# Mutating a minibinder against Lactobacillus aldose epimerase

The target is aldose epimerase from Lactobacillus: MQTIESSVLRVAVSEKGAKVVNFVAQNSQIDYFKDVATQKALEVIFRGAEQKENLADILPWTVVDKGDSRVSLALIDDNSSYKKFPFHFEAILTYALEGSGIDIKFYLKNNSHKDMPFSLKFVIPVFSGWKVNTNANEIVLNKDKTNLTIASPNFTLTAENNQISVAYDAATLASDSDEDLRLSLALS

The starting design is a 65-residue minibinder: SRRRRRRIRRIAREAMEEFIEEHGEEALAEVLRENGDRLIRIAAILASRENPRERFREALDELFS

This is the structural model for those sequences.
Amino acid sequence: MQTIESSVLRVAVSEKGAKVVNFVAQNSQIDYFKDVATQKALEVIFRGAEQKENLADILPWTVVDKGDSRVSLALIDDNSSYKKFPFHFEAILTYALEGSGIDIKFYLKNNSHKDMPFSLKFVIPVFSGWKVNTNANEIVLNKDKTNLTIASPNFTLTAENNQISVAYDAATLASDSDEDLRLSLALS
Amino acid sequence: SRRRRRRIRRIAREAMEEFIEEHGEEALAEVLRENGDRLIRIAAILASRENPRERFREALDELFS
């Protein structure tokens, strides 16, 4: 468990799945990923093929950078993952607190001699009582006087009953190439 | 480059020496047997980051537990 803080937020990241387990406003101590006794998490879904297995859940994440307000975790292939997804890759997921929110950066390198198909999705929990407003490049969740804005230049954002899906589907990363994908989640 | 490879080796060596002092050589051997290729790649990632020895030591501890 890795805790990062700013003057505005306290965020906890579990190395297991690189999940954001707590998303706490400092001034109120409200955890926006908790409702009553129910705790949810921002989850990462990384599939290297058009199959069900989530590489983010079955491979270990290693902390490769840690500051007061930032943590980076690395995910790399192993012999087991290579049997079902025959690619060599390096992913670095960075959670960085900026202003009133968190910036999420996913760096992916294809270390293989062939083009790598992949999909990447972040799932953000939404509890009952939040109003959902969808715009071209952002989704705004509103409850009372609080807004929670999800935005990305790279991902497709979809509002669902209990979650926001932030998806980069059906992608291909060329041999020996890399990609840098970003989203943000901010309070206002 | 030769300078980068020397830095990677130094980071790994120093962290492994600290690990041996706490857990013994047999513990390190088991971690390396199961995770050797992963650890080489992690050390390469850490070589350009802050506190690479501390981060590599933490990686050893995580894989041991």

Helix 2 of the binder lies across the target's strands. Binder R38 rests against target P60 and I76 and forms a salt bridge with D78. Binder R41 also meets I76, pairs with D77 and hydrogen-bonds to the backbone of D77 and F89. Binder I42 touches target T62 and I76, and binder I45 touches V64 and E90. Target V64 is also covered by binder L46, loop residue R49 and R55 of helix 3.

All structures and outcomes here are a computer model's view of the interface, and none is a laboratory measurement. Each round mutates the baseline, the best binder design so far.

## 1. R to E at position 41

Predicted affinity after R to E at position 41: sharply reduced. The model cannot settle on a placement for this variant. The mutation removes the arginine's hydrogen bonds and would put a negative charge beside target D77, so repulsion is a likely contributor.

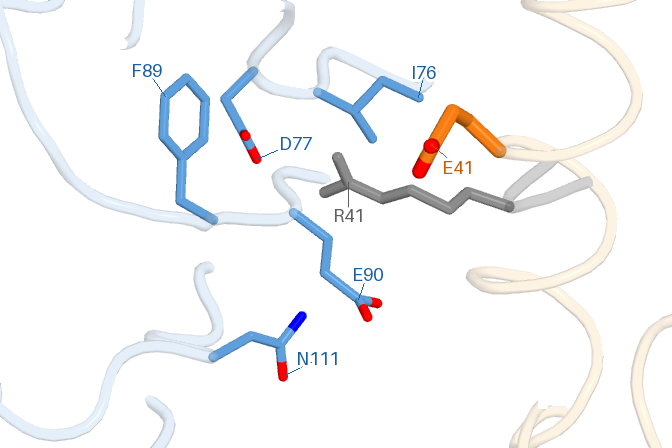
R to E at position 41 near target I76, D77 and F89, with the old side chain gray, the new one orange and target residues blue. Dashes in these pictures mark polar contacts in a single prediction; the text follows the consensus of the predictions, so the two can differ.

## 2. E to K at position 62

I'd call E to K at position 62 a predicted winner for binding. The glutamate, on helix 3, has no lasting contact with the target, whereas lysine forms a salt bridge with E15 in a target loop. Opposite charges now face each other, which plausibly explains the gain. K62 joins the baseline.

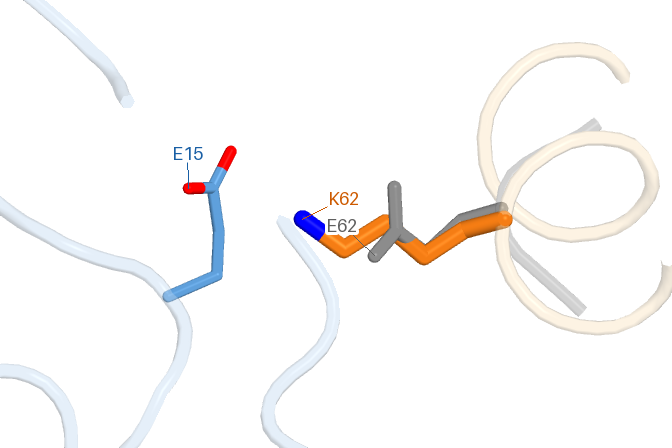
E to K at position 62, with target E15.

## 3. R to N at position 49

With R to N at position 49, the modelled interaction is badly undermined. Arginine lies against target V64, but the shorter asparagine only grazes V64 and D65. Binder R55 loses its hold on V64 too. A small polar residue seems unable to cover this surface, and the baseline keeps arginine.

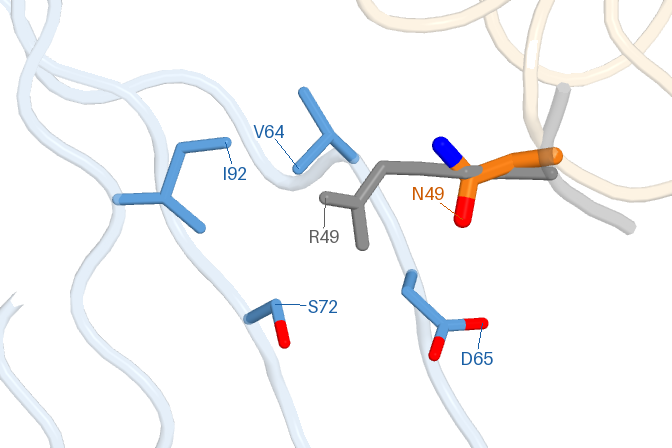
R to N at position 49, with target V64, D65, S72 and I92.

## 4. R to V at position 49

Following R to V at position 49, predicted binding drops steeply. No reliable pose emerges, so there are no new contacts to inspect. Valine is nonpolar but short, and may lack the reach that brings arginine to target V64.

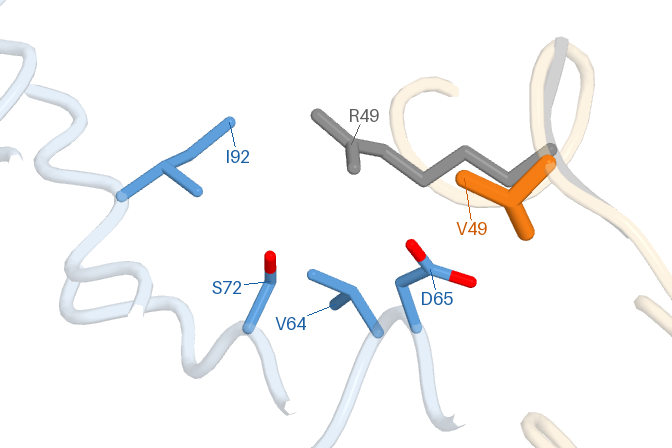
R to V at position 49, with target V64, D65, S72 and I92.

## 5. R to F at position 49

The variant with R to F at position 49 is expected to bind more strongly than the baseline. Phenylalanine keeps the contact with target V64 and extends to D65 and I92. A broad, flat ring probably suits the nonpolar surface of V64 and I92. Elsewhere, binder R38 trades its salt bridge with target D78 for a hydrogen bond to T62. F49 is carried forward.

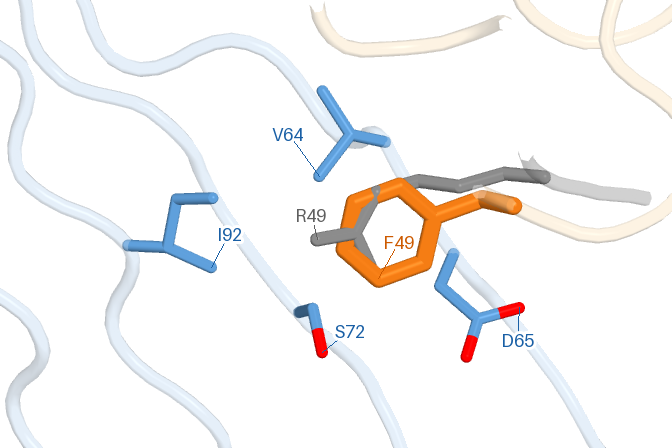
R to F at position 49, with target V64, D65, S72 and I92.

## 6. R to K at position 41

What R to K at position 41 does is cut predicted binding heavily. Lysine retains the contact with target I76 and the salt bridge with D77, but not the backbone hydrogen bonds to D77 and F89. Binder R38 also loses its bond to T62, while binder I42 and I45 settle against I76. Charge alone apparently cannot replace arginine's forked, hydrogen-bonding tip.

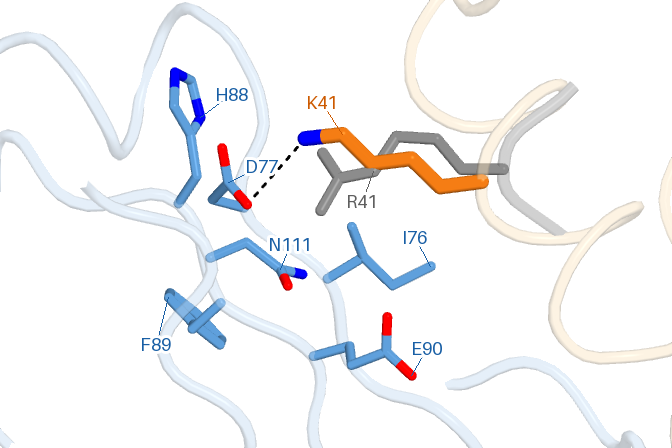
R to K at position 41, with target I76, D77, F89 and their neighbors.

## 7. R to Q at position 55

Computed affinity after R to Q at position 55: about the same. Glutamine leans on target V64 as arginine does, suggesting that this contact matters more here than the positive charge. The baseline retains R55.

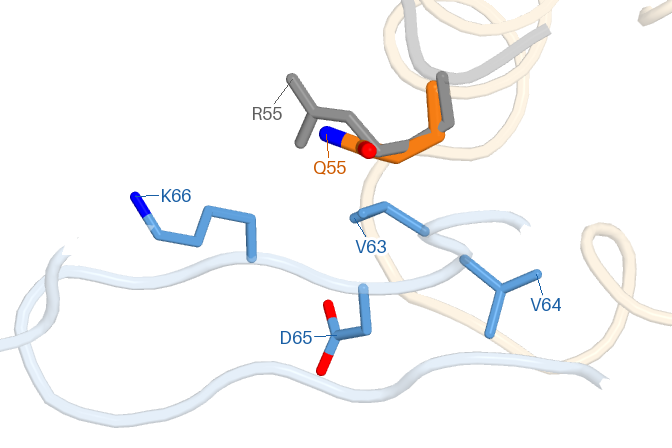
R to Q at position 55, with target V63, V64, D65 and K66.

## 8. L to V at position 46

I'd count L to V at position 46 as a win for predicted binding. Both side chains touch target V64, and the differences appear nearby: binder I45 gains contact with A74, and binder R55 with D65. The smaller residue may let its neighbors sit closer to the strands. V46 enters the baseline.

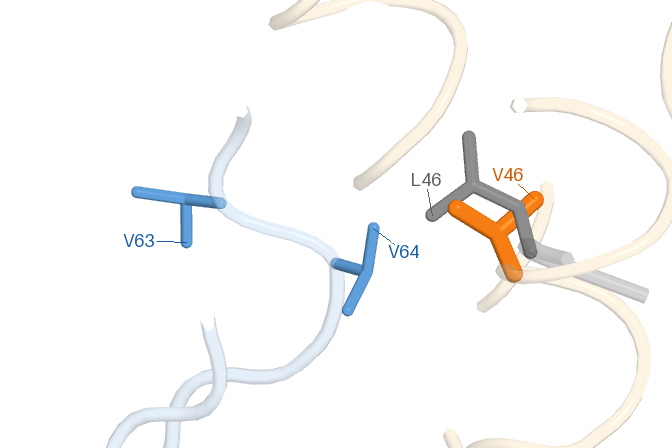
L to V at position 46, with target V63 and V64.

## 9. I to N at position 45

Due to I to N at position 45, the predicted interaction is severely weakened. Isoleucine nestles among target V64, A74, E90 and I92, while the asparagine variant has no dependable pose. An amide is probably a poor match for this mostly nonpolar patch, where it would give up water with little in return.

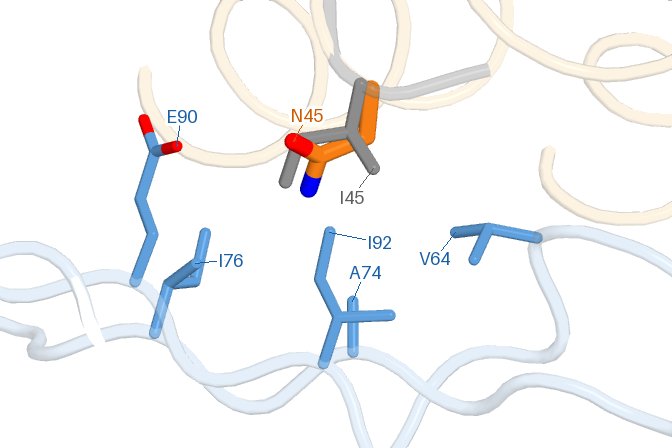
I to N at position 45, with the variant laid onto the earlier design's pose beside target V64, A74, I76, E90 and I92.

## 10. K to M at position 62

After K to M at position 62, modelled binding is reduced. Methionine is similar in length but uncharged, and merely brushes target E15. Binder R38 also switches from target T62 back to D78. Together with round 2, this points to the positive charge as the useful feature, so K62 stays.

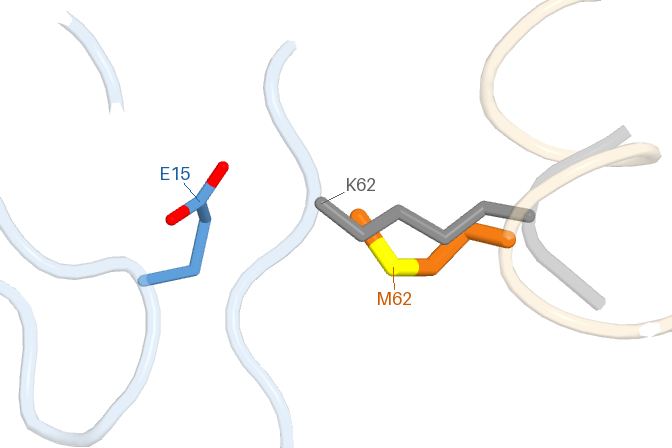
K to M at position 62, with target E15.

## 11. R to E at position 41

On the current baseline, the variant with R to E at position 41 is expected to bind far less strongly. This time there is a pose to inspect. Glutamate still touches target I76, but the D77 salt bridge and the backbone hydrogen bonds are gone. Binder R38 again leaves T62 for D78. The mutations adopted since round 1 do not offset the apparent charge mismatch.

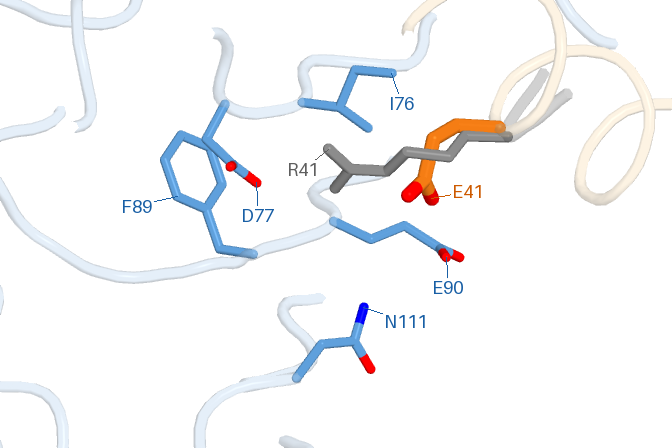
R to E at position 41, with target I76, D77, F89, E90 and N111.

## 12. F to L at position 49

In the model, F to L at position 49 reduces binding drastically. The baseline's ring spans target V64, D65, S72 and I92, whereas the leucine variant cannot be placed with confidence. As with valine, being nonpolar is not enough, and the ring's breadth or flatness may be what counts.

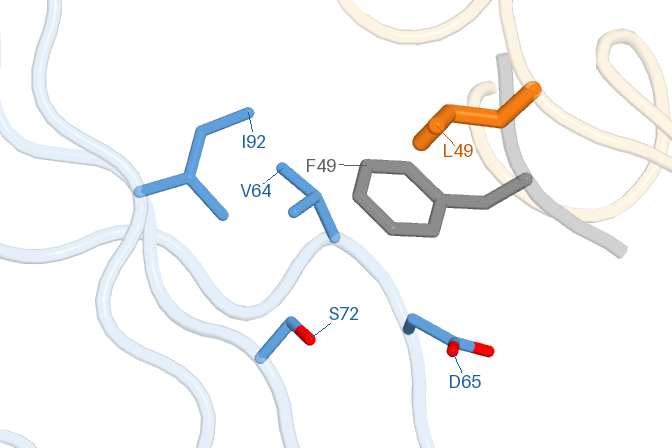
F to L at position 49, with target V64, D65, S72 and I92.

## 13. I to V at position 45

Expected affinity after I to V at position 45: reduced. Valine keeps target V64 and I92 but no longer reaches A74 or E90. The baseline's salt bridge between binder E50 and target R70 also disappears. One carbon fewer seems to leave the patch underfilled, and I45 is retained.

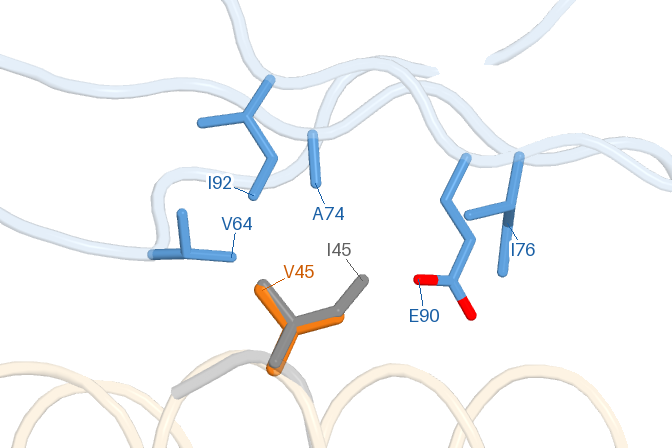
I to V at position 45, with target V64, A74, I76, E90 and I92.

## 14. R to K at position 55

I'd call R to K at position 55 a heavy loser for predicted binding. Lysine forms a salt bridge with target D65 but lets go of V64, which both arginine and glutamine touch. Binder I42 picks up V64, yet binder I45 loses A74, F49 loses I92 and E50 loses R70. The new charge pair may come at the price of a poorer fit across the interface.

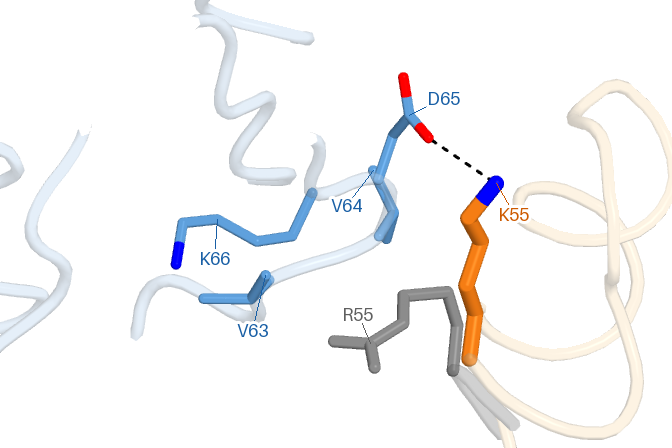
R to K at position 55, with target V63, V64, D65 and K66.

## 15. F to R at position 49

With F to R at position 49, the computed interaction is undermined. The restored arginine contacts target D65 and I92 but misses V64 and S72, and binder I45 slips off A74. Its length and flat tip may partly imitate the ring, which would explain a milder loss than with leucine. F49 remains.

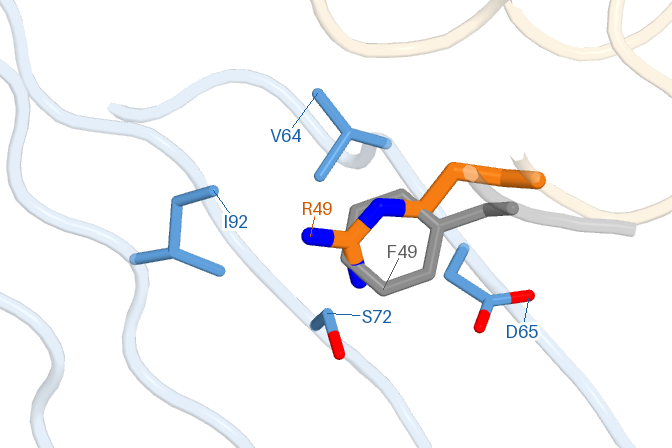
F to R at position 49, with target V64, D65, S72 and I92.

## 16. E to P at position 50

Following E to P at position 50, predicted binding is essentially unaltered. This loop glutamate forms a salt bridge with target R70, while proline only skims D65 and R70. The bridge may be worth little, or a stiffer loop may compensate; the contacts do not say which. The baseline keeps E50.

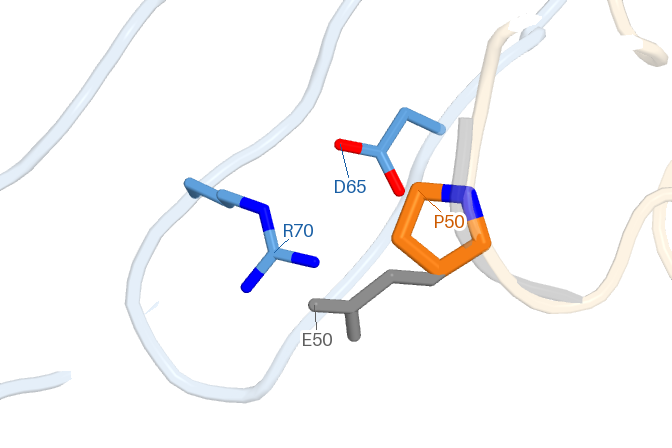
E to P at position 50, with target D65 and R70.

## 17. I to L at position 45

The variant with I to L at position 45 is expected to bind about as strongly as the baseline. Leucine makes only light contact with target V64, A74, I76, E90 and I92, while binder R41 gains a salt bridge with E90. Equal nonpolar bulk, perhaps helped by that bridge, appears sufficient. I45 stays in place.

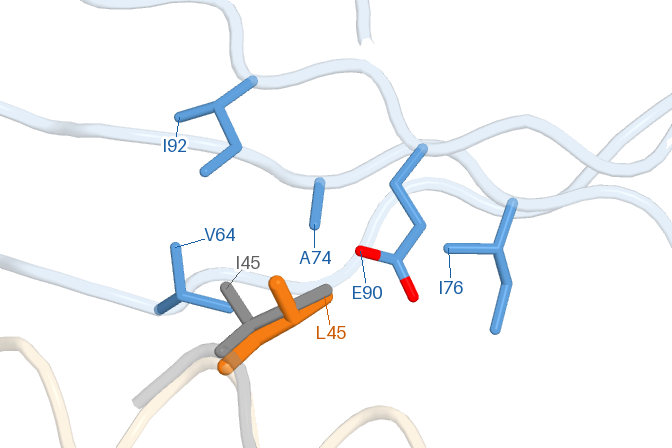
I to L at position 45, with target V64, A74, I76, E90 and I92.

## 18. R to K at position 41

What R to K at position 41 does on this baseline is lower predicted binding, though less severely than in round 6. Lysine again holds target I76 and D77 without the backbone hydrogen bonds. Binder R38 loses T62, I45 loses A74 and F49 loses I92, suggesting that R41 helps position the whole helix. Arginine is kept.

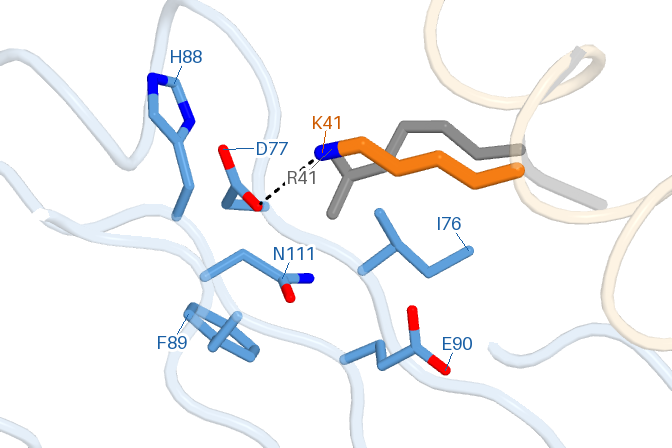
R to K at position 41, with target I76, D77, F89 and their neighbors.

## The best design

The best design combines L to V at position 46, R to F at position 49 and E to K at position 62. Its interface is modelled with confidence, and it is predicted to bind far better than the starting design.

Final sequence: SRRRRRRIRRIAREAMEEFIEEHGEEALAEVLRENGDRLIRIAAIVASFENPRERFREALDKLFS

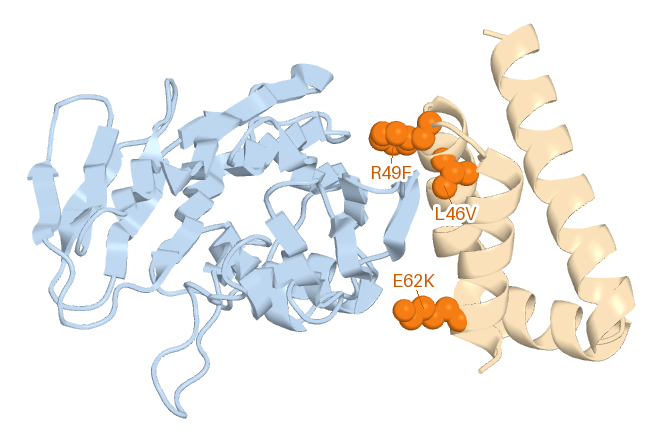
The final complex, with the target pale blue, the binder pale orange and the side chains that differ from the start as orange spheres.

## What this target wants

The predictions favor close coverage of the target's strand surface around V64, A74 and I92. Binder position 45 calls for a nonpolar side chain the size of isoleucine or leucine, with valine worse and asparagine much worse. Position 46 does better with valine than leucine. Position 49 prefers the broad ring of phenylalanine, with arginine second and asparagine, valine and leucine to be avoided. At position 55, arginine and glutamine both maintain contact with V64, while lysine fares badly despite its salt bridge.

Around that patch, the predictions favor arginine at binder position 41, where it pairs with target D77 and bonds to the backbone of D77 and F89. Neither lysine nor glutamate substitutes for it. Position 62 benefits from a positive charge facing target E15, whereas position 50 can give up its salt bridge when replaced by proline. Binder R38 and I42 cover the area around target P60, T62 and I76, but their preferences remain untested.